# A nanobody against a fungal GSKIP domain

The surface covered by this nanobody belonged to a GSKIP domain-containing protein from Hymenochaetaceae. It combined strand residues bearing charged, polar and aliphatic side chains with a proline-rich loop and a nearby helix.

Target sequence: MPSTSASPSSGSSSFFRTELEHALSEQLFGIAGYSMQSSATAHDASAAVTLLERVQIIITLTIRGYQVTGGPVPANENPEFEDLEALLQHYSPMYNTKRTELLVAKLSAESVSDSSW

Starting nanobody: EVQLQASGGGLVQAGGSLRLSCAASGRTSSIVSMAWFRQAPGKEREFVTAIIVTVGWTSYTDSVKGRFTISRDNAKNTVYLEMNSLKPEDTAVYYCATWTQATVINYNNPSAETYWGQGTQVTVSS

Co-folded model of the target and the binder:
């Protein structure tokens, strides 16, 4: 039986690409954009991500998690993160601001839909 | 449409210090990165240091680490290069450069989209 595209098997080059793209698509509120790189393997996938600070980084997902592997980031160690949100919070102050603004806007919309003026 | 003005060069004895300034004007709100390059006589221009002004990230070439410090004053659209423990090998024309595009920046092979300032001479005598 063929495995599903979400299988973590070492023989599937689509697992990390699918997971990375899904994670990035959920963060569009807090980034300027992303472009998946075509170099995905059974062990990793990468995307070029443009931060709201108008700088581009390369994010790579492996079994060890999410890591910045390219761009003009500091020469210090670039840690691995278990989720993409933690990575973005670490590198992008404007992501954090937008996350807060989204939550406030969501709460405000719920107040308006309650028919209060 | 960005203009850069570098200043602060001069003659100094080995072991001395200088502070360079690079002031940007024009469409400064679009600036993403500012950097210093240098070119010694008979050599190719080389990267010295850069700062991503939107996040404050810095990088340095190995030969200046621990001696040079780049900093920014975003209110003045100016970056500074503090050069300490100067050596005769630091003698060069220093150029500032800037980028205004949200692209992957390669300081070791700057693109045609780079905006360059005029150079300022730094001479370190032994």
């Amino acid at each position: 039986m063929p495995s599903t595209s979400a299988s973590p098997s070492s023989g599937s080059s689509s697992f990390f690409r699918t997971e990375l793209e899904h994670a990035l698509s959920e963060q569009l509120f807090g980034i300027a954009g992303y472009s998946m790189q075509s170099s995905a393997t059974a062990h990793d996938a990468s995307a070029a991500v443009t931060l709201l600070e108008r700088v581009q980084i390369i994010i790579t997902l492996t079994i060890r998690g999410y890591q910045v592997t390219g761009g003009p980031v500091p020469a210090n160690e670039n840690p691995e993160f278990e989720d993409l949100e933690a990575l973005l919070q670490h590198y992008s102050p404007m992501y954090n601001t937008k996350r807060t603004e989204l939550l406030v806007a969501k709460l405000s919309a719920e107040s308006v839909s309650d028919s209060s003026w | 449409e960005v203009q850069l003005q570098a200043s602060g060069g001069g003659l100094v004895q080995a072991g001395g210090s200088l502070r360079l300034s690079c002031a940007a004007s024009g469409r400064t709100s679009s600036i993403v990165s500012m950097a210093w390059f240098r070119q010694a006589p008979g050599k190719e221009r080389e990267f010295v240091t850069a700062i991503i002004v939107t996040v404050g990230w810095t990088s340095y070439t190995d030969s200046v680490k621990g001696r040079f410090t780049i900093s920014r004053d975003n209110a003045k659209n100016t970056v500074y290069l503090e050069m300490n423990s100067l050596k005769p090998e630091d003698t060069a024309v220093y150029y500032c450069a800037t980028w205004t595009q949200a692209t992957v920046i390669n300081y070791n092979n700057p693109s045609a989209e780079t905006y360059w300032g005029q150079g300022t001479q730094v001479t370190v005598s032994s």

Residues are numbered sequentially along each chain, without an antibody numbering scheme. All structures and binding outcomes here were predicted by computer from a modelled interface, and none was measured.

Initially, the binder's CDR1 lay against target Arg54, CDR2 reached from target Glu53 to the proline-rich loop, and CDR3 met target Arg54 and Gln56. Each variant was built from the running best and compared with it.

## Thr54 to Ser and Val55 to Leu

The predicted effect of these CDR2 mutations was strongly negative. Both original residues had rested on target Glu53, with Thr54 also hydrogen-bonding to its backbone. Serine removed a methyl group while leucine lengthened its neighbour, but no reliable pose emerged to show which mattered.

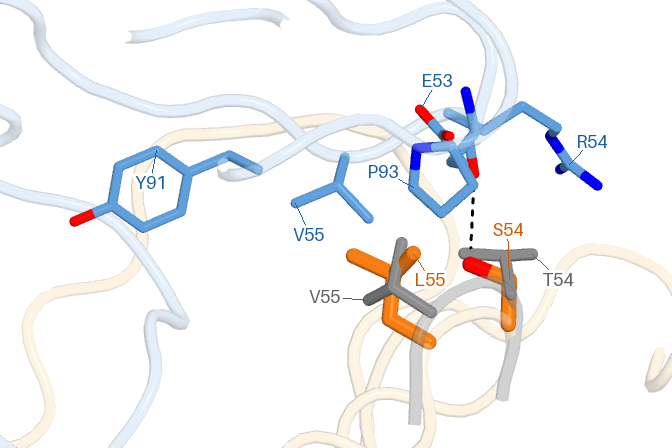
Thr54 to Ser and Val55 to Leu near target Glu53 and Val55, with old side chains gray, new ones orange and target residues blue. Throughout, dashed lines are the polar contacts of just the one model drawn; the text follows the consensus of the predictions, so the two can differ.

## Thr54 to Asn and Trp57 to Tyr

This CDR2 pair also had a large negative predicted effect, leaving no dependable pose. Binder Trp57 had covered target Leu51, Val55, Ile57, Val73, Pro74 and Tyr91. A smaller, more polar ring may have served that hydrophobic patch poorly, though asparagine could also have disturbed the bond to Glu53.

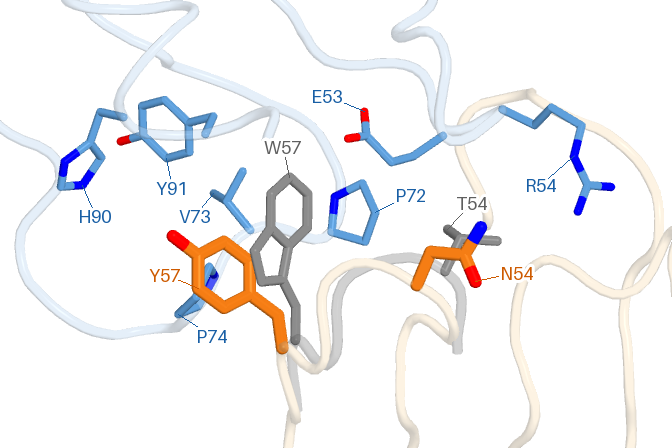
Thr54 to Asn and Trp57 to Tyr, overlaid on the earlier pose near target Glu53, Pro74 and Tyr91.

## Ser29 to Gly and Trp57 to Phe

Changing CDR1 and CDR2 together was sharply negative for predicted binding. Ser29 had made a backbone hydrogen bond to target Arg54, which glycine could retain, though with greater flexibility. Phenylalanine offered less surface than tryptophan. The uncertain pose left both explanations open.

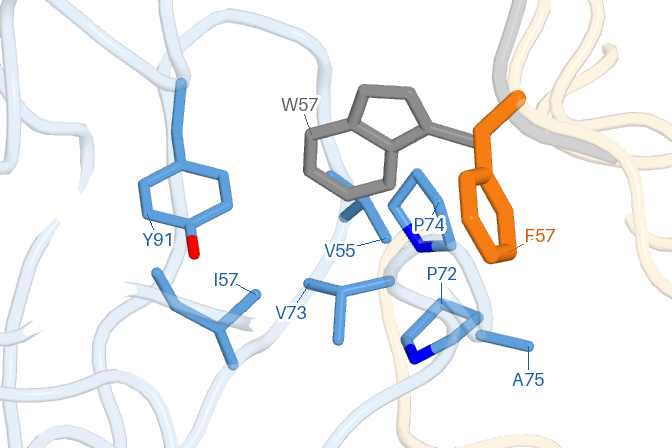
Trp57 to Phe, overlaid on the earlier pose near target Ile57, Pro74 and Tyr91.

## Ile52 to Tyr and Thr58 to Val

A strongly negative prediction followed these CDR2 mutations, and the pose became unreliable. Ile52 had fitted against target Val55 and Pro72, whereas Thr58 only grazed Pro74. Crowding by the bulky tyrosine was a plausible cause.

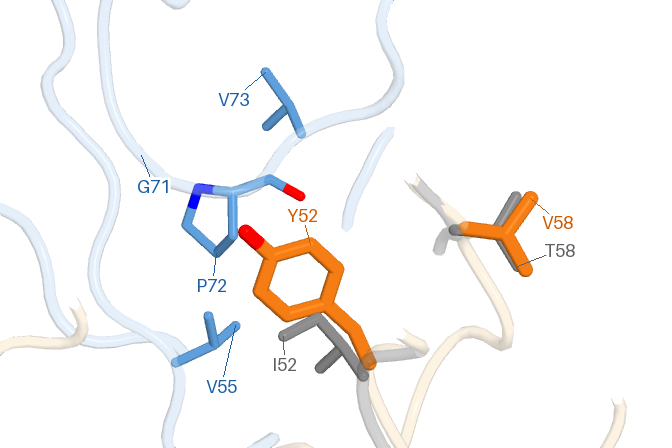
Ile52 to Tyr and Thr58 to Val, overlaid on the earlier pose near target Val55 and Pro72.

## Val32 to Tyr and Ile52 to Val

For this variant, the predicted effect was again markedly negative, with no trustworthy pose. Val32 in CDR1 had leaned on target Arg54, where an aromatic ring may have been too large. The simultaneous trimming of Ile52 beside target Pro72 could not be judged separately.

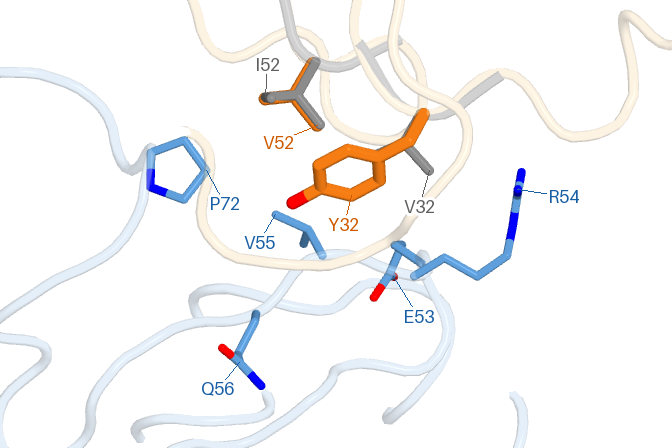
Val32 to Tyr and Ile52 to Val, overlaid on the earlier pose near target Arg54 and Pro72.

## Ser30 to Thr and Thr103 to Ser

These conservative mutations had a large negative predicted effect. Ser30 in CDR1 had formed a backbone hydrogen bond to target Arg54, and Thr103 in CDR3 had brushed Gln56. Those contacts did not explain why such small changes left the pose unresolved.

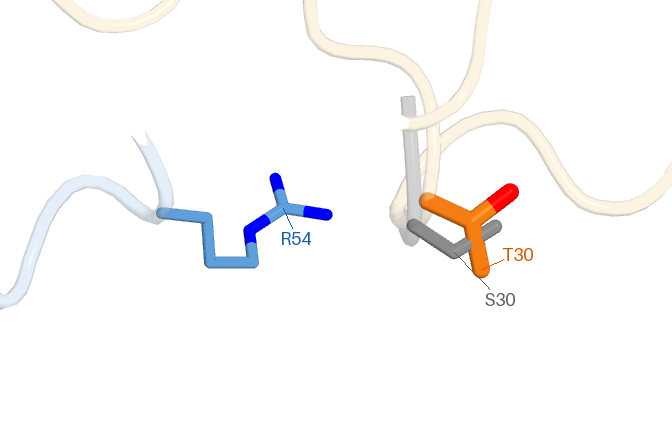
Ser30 to Thr beside target Arg54.

## Val55 to Thr and Asn106 to Asp

The prediction for this pair was strongly negative and gave no settled pose. Threonine put a hydroxyl where binder Val55 had presented a nonpolar face to target Glu53. Asn106 in CDR3 had no lasting target contact, but its replacement added a negative charge. Either change might have contributed.

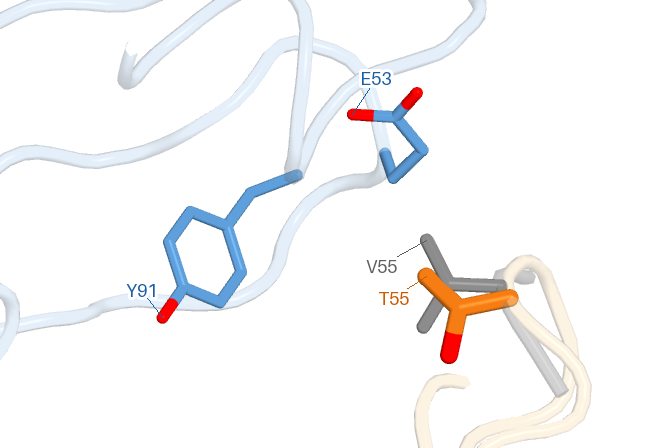
Val55 to Thr, overlaid on the earlier pose near target Glu53 and Tyr91.

## Ile31 to Ala and Ile52 to Gln

Replacing both isoleucines was heavily negative for predicted binding, and no credible pose remained. Ile31 had made a backbone hydrogen bond to target Arg54, and its side chain may have supported CDR1. Glutamine placed a polar amide beside target Val55 and Pro72, probably a poor match.

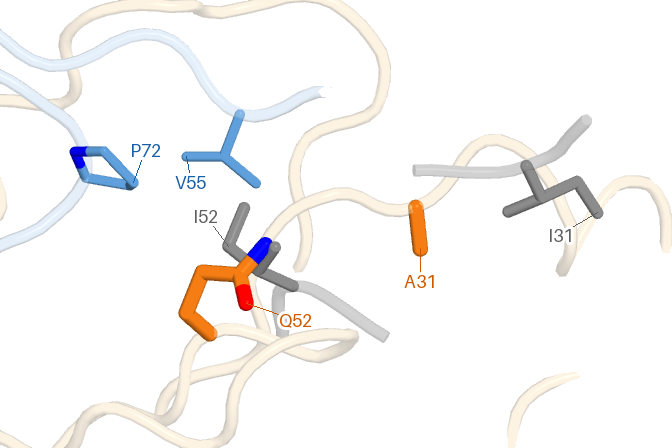
Ile31 to Ala and Ile52 to Gln, with target Val55 and Pro72.

## Val55 to Leu and Val104 to Ile

The predicted effect of these mutations was positive. Binder Leu55 still met target Glu53 and now reached target Val55, which binder Ile52 ceased to contact. In CDR3, Ile104 kept the backbone hydrogen bond and packing with target Gln56 and added Ile58.

Each extra carbon apparently extended the hydrophobic contact, although neither mutation was tested alone. This variant became the running best.

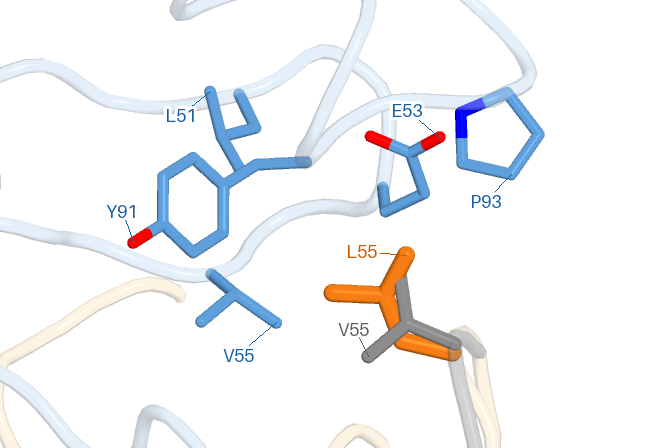
Val55 to Leu near target Glu53, Val55 and Pro93.

## Thr54 to Ser and Ala102 to Val

Here the predicted effect was essentially neutral. Ser54 lost threonine's hydrogen bond and scarcely reached target Glu53. In CDR3, Val102 extended alanine's contact with target Arg54 to Thr50 and Val55. Gain and loss may have cancelled, or both may have mattered little. Neither mutation was carried forward from this variant.

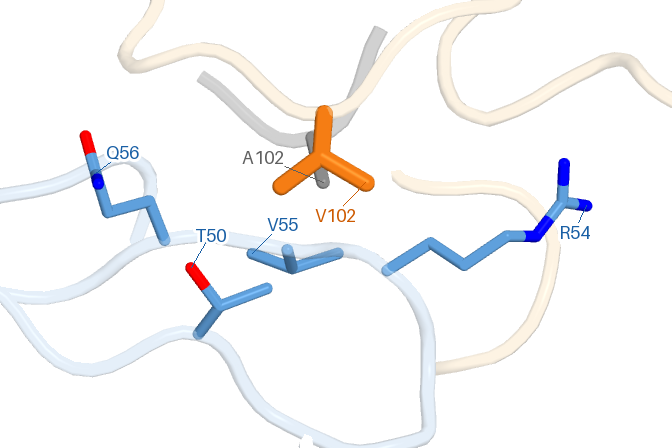
Ala102 to Val among target Thr50, Arg54 and Val55.

## Trp57 to Tyr and Ile104 to Val

This combination produced a large negative predicted effect and an unreliable pose. Trp57 had been spanning target Ile57, Pro72, Val73, Pro74 and Tyr91, while Ile104 reached Ile58. Since valine at 104 had supported a pose in the starting design, losing tryptophan seemed the likelier cause.

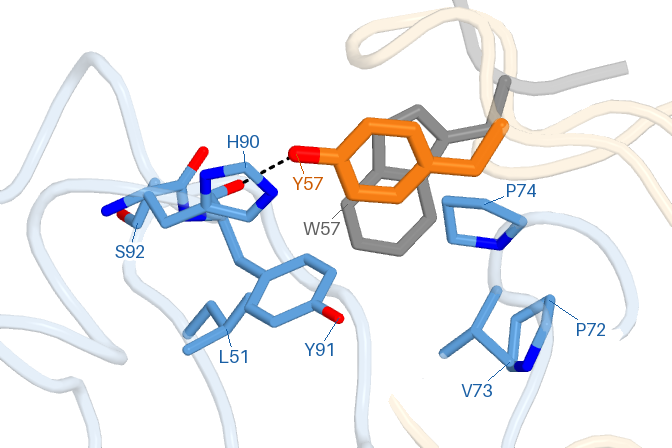
Trp57 to Tyr near target Pro72, Val73, Pro74 and Tyr91.

## Leu55 to Arg and Trp57 to Met

Predicted binding took a steep negative turn with these CDR2 mutations. Arginine might have paired with target Glu53, but it put a charge where leucine had touched target Val55. Methionine lacked tryptophan's broad, rigid face. No convincing pose supported either replacement.

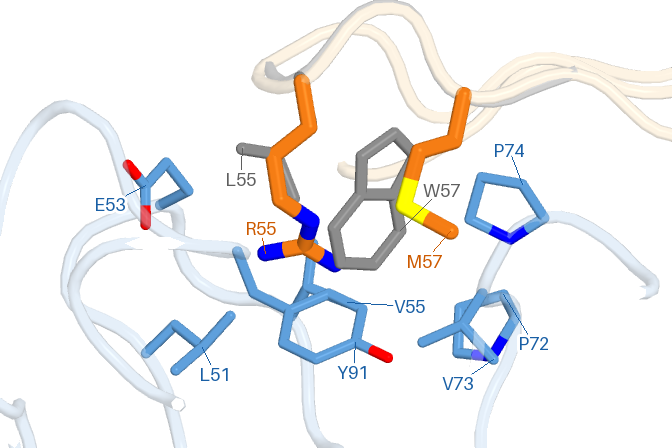
Leu55 to Arg and Trp57 to Met, overlaid on the earlier pose near target Glu53, Val55 and Tyr91.

## Thr54 to Leu and Trp57 to Tyr

The predicted effect was strongly negative, with the pose again undetermined. Leucine removed the hydroxyl beside target Glu53, and tyrosine shrank the ring against the proline-rich loop. Tyr57 had now fared badly with different partner mutations, strengthening suspicion of it.

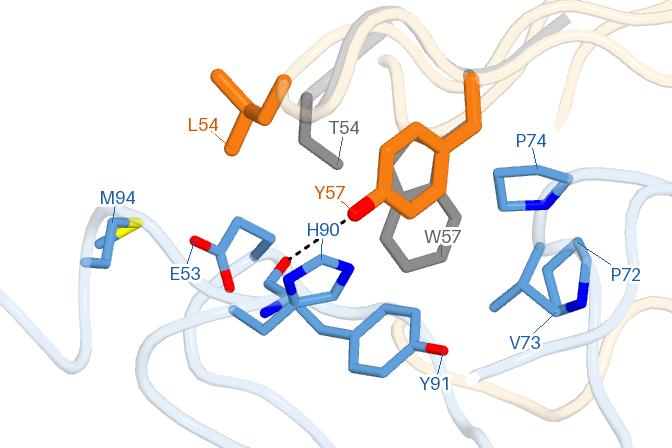
Thr54 to Leu and Trp57 to Tyr near target Glu53, Pro74 and Tyr91.

## Leu55 to Gly and Tyr107 to Trp

This variant drew a deeply negative prediction and no secure pose. Glycine removed the side chain that had contacted target Glu53 and Val55. Tyr107 in CDR3 had only skimmed target Pro72, and its larger replacement evidently offered no sufficient compensation.

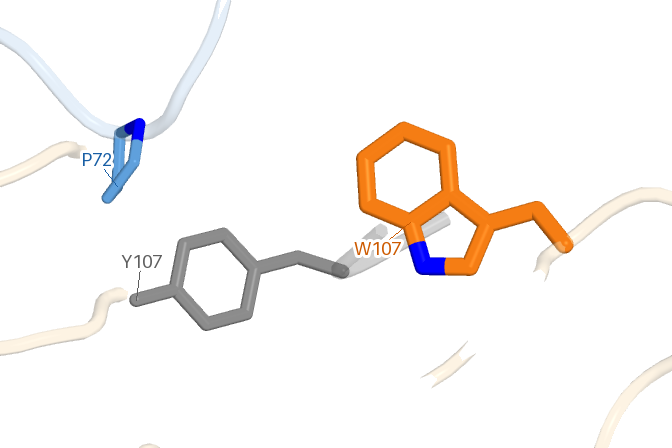
Tyr107 to Trp, overlaid on the earlier pose beside target Pro72.

## Val32 to Ile and Thr54 to Ser

Together, these mutations had a positive predicted effect. Ile32 stayed against target Arg54, while Ser54 gave up the hydrogen bond and most contact with Glu53. Elsewhere, binder Ile104 gained target Ile57 and binder Tyr107 settled onto Pro72, although Ser29 lost its backbone bond to Arg54.

A small shift in seating may have improved the hydrophobic fit, and the variant became the running best. It contained both Ser54 and Leu55, so that pair's poor showing in the first variant apparently depended on the surrounding sequence.

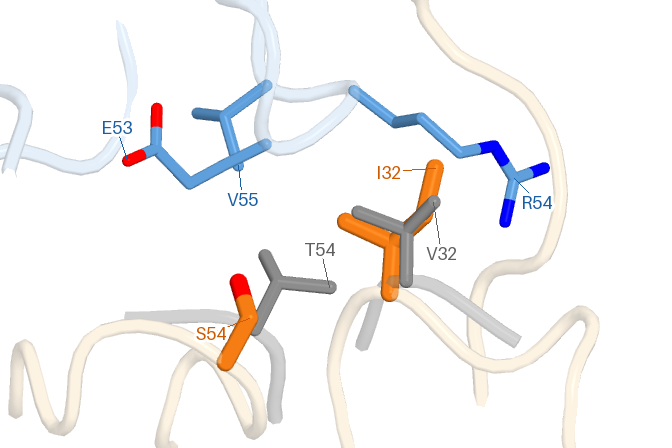
Val32 to Ile and Thr54 to Ser beside target Glu53, Arg54 and Val55.

## Ile32 to Val and Ile52 to Leu

A large negative predicted effect accompanied this pair, and the pose lost definition. Valine shortened the side chain against target Arg54, while leucine moved the branch point of the one against Pro72. Either lost bulk or altered shape could have spoiled the fit.

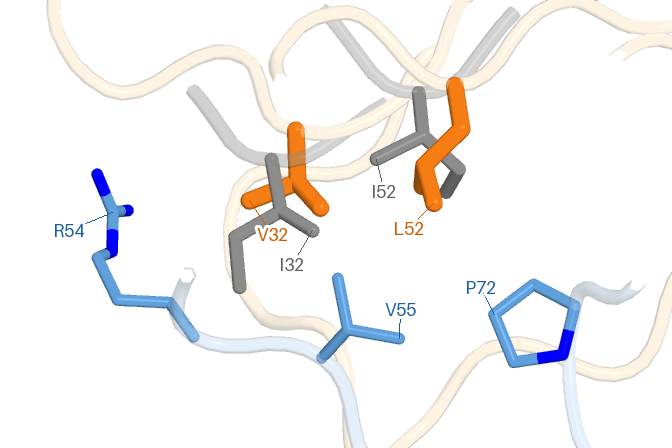
Ile32 to Val and Ile52 to Leu, overlaid on the earlier pose near target Arg54 and Pro72.

## Ile52 to Val and Ala112 to Gly

For these mutations the predicted effect was positive. Val52 preserved the contact with target Pro72, CDR3 position 112 had no persistent target contact before or after, and binder Ala102 lost its packing with Arg54. These contacts did not explain the gain.

Val52's tolerance here suggested that Tyr32 had been the greater liability in their earlier pairing. This variant became the running best.

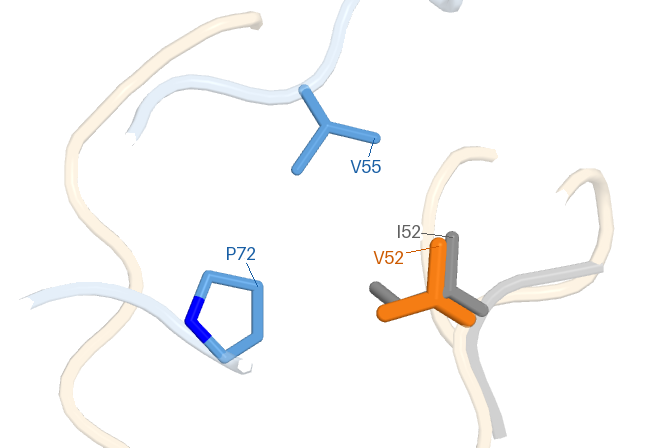
Ile52 to Val beside target Val55 and Pro72.

## The final design and the target's preferences

The best design overall carried Val32 to Ile, Ile52 to Val, Thr54 to Ser, Val55 to Leu, Val104 to Ile and Ala112 to Gly. Its interface was modelled with confidence, and its predicted binding was far better than the starting design's.

Final nanobody: EVQLQASGGGLVQAGGSLRLSCAASGRTSSIISMAWFRQAPGKEREFVTAIVVSLGWTSYTDSVKGRFTISRDNAKNTVYLEMNSLKPEDTAVYYCATWTQATIINYNNPSGETYWGQGTQVTVSS

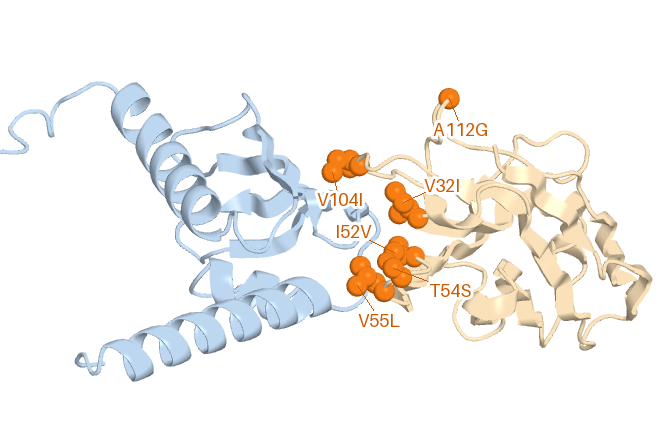
The final complex, with the target pale blue, the binder pale orange and mutated side chains as orange spheres.

The predictions favored a broad aromatic side chain at binder position 57, where tryptophan covered target Val55, Ile57, Pro72, Val73, Pro74 and Tyr91. Around it they favored closely fitted aliphatic residues: Leu55 against target Glu53, Val55 and Pro93, Ile104 along target Gln56 to Ile58, Ile32 against Arg54, and a compact, beta-branched Val52 beside Tyr107 on target Pro72.

Backbone hydrogen bonds joined binder Ser30 and Thr100 to target Arg54, and binder Ile104 to Gln56. The bond from position 54 to target Glu53 appeared dispensable.

The predictions disfavored variants that replaced Trp57, put tyrosine at 32 or 52, put glutamine or leucine at 52, or gave position 55 a polar side chain or none. Because all mutations came in pairs, these preferences remained inferences about individual positions.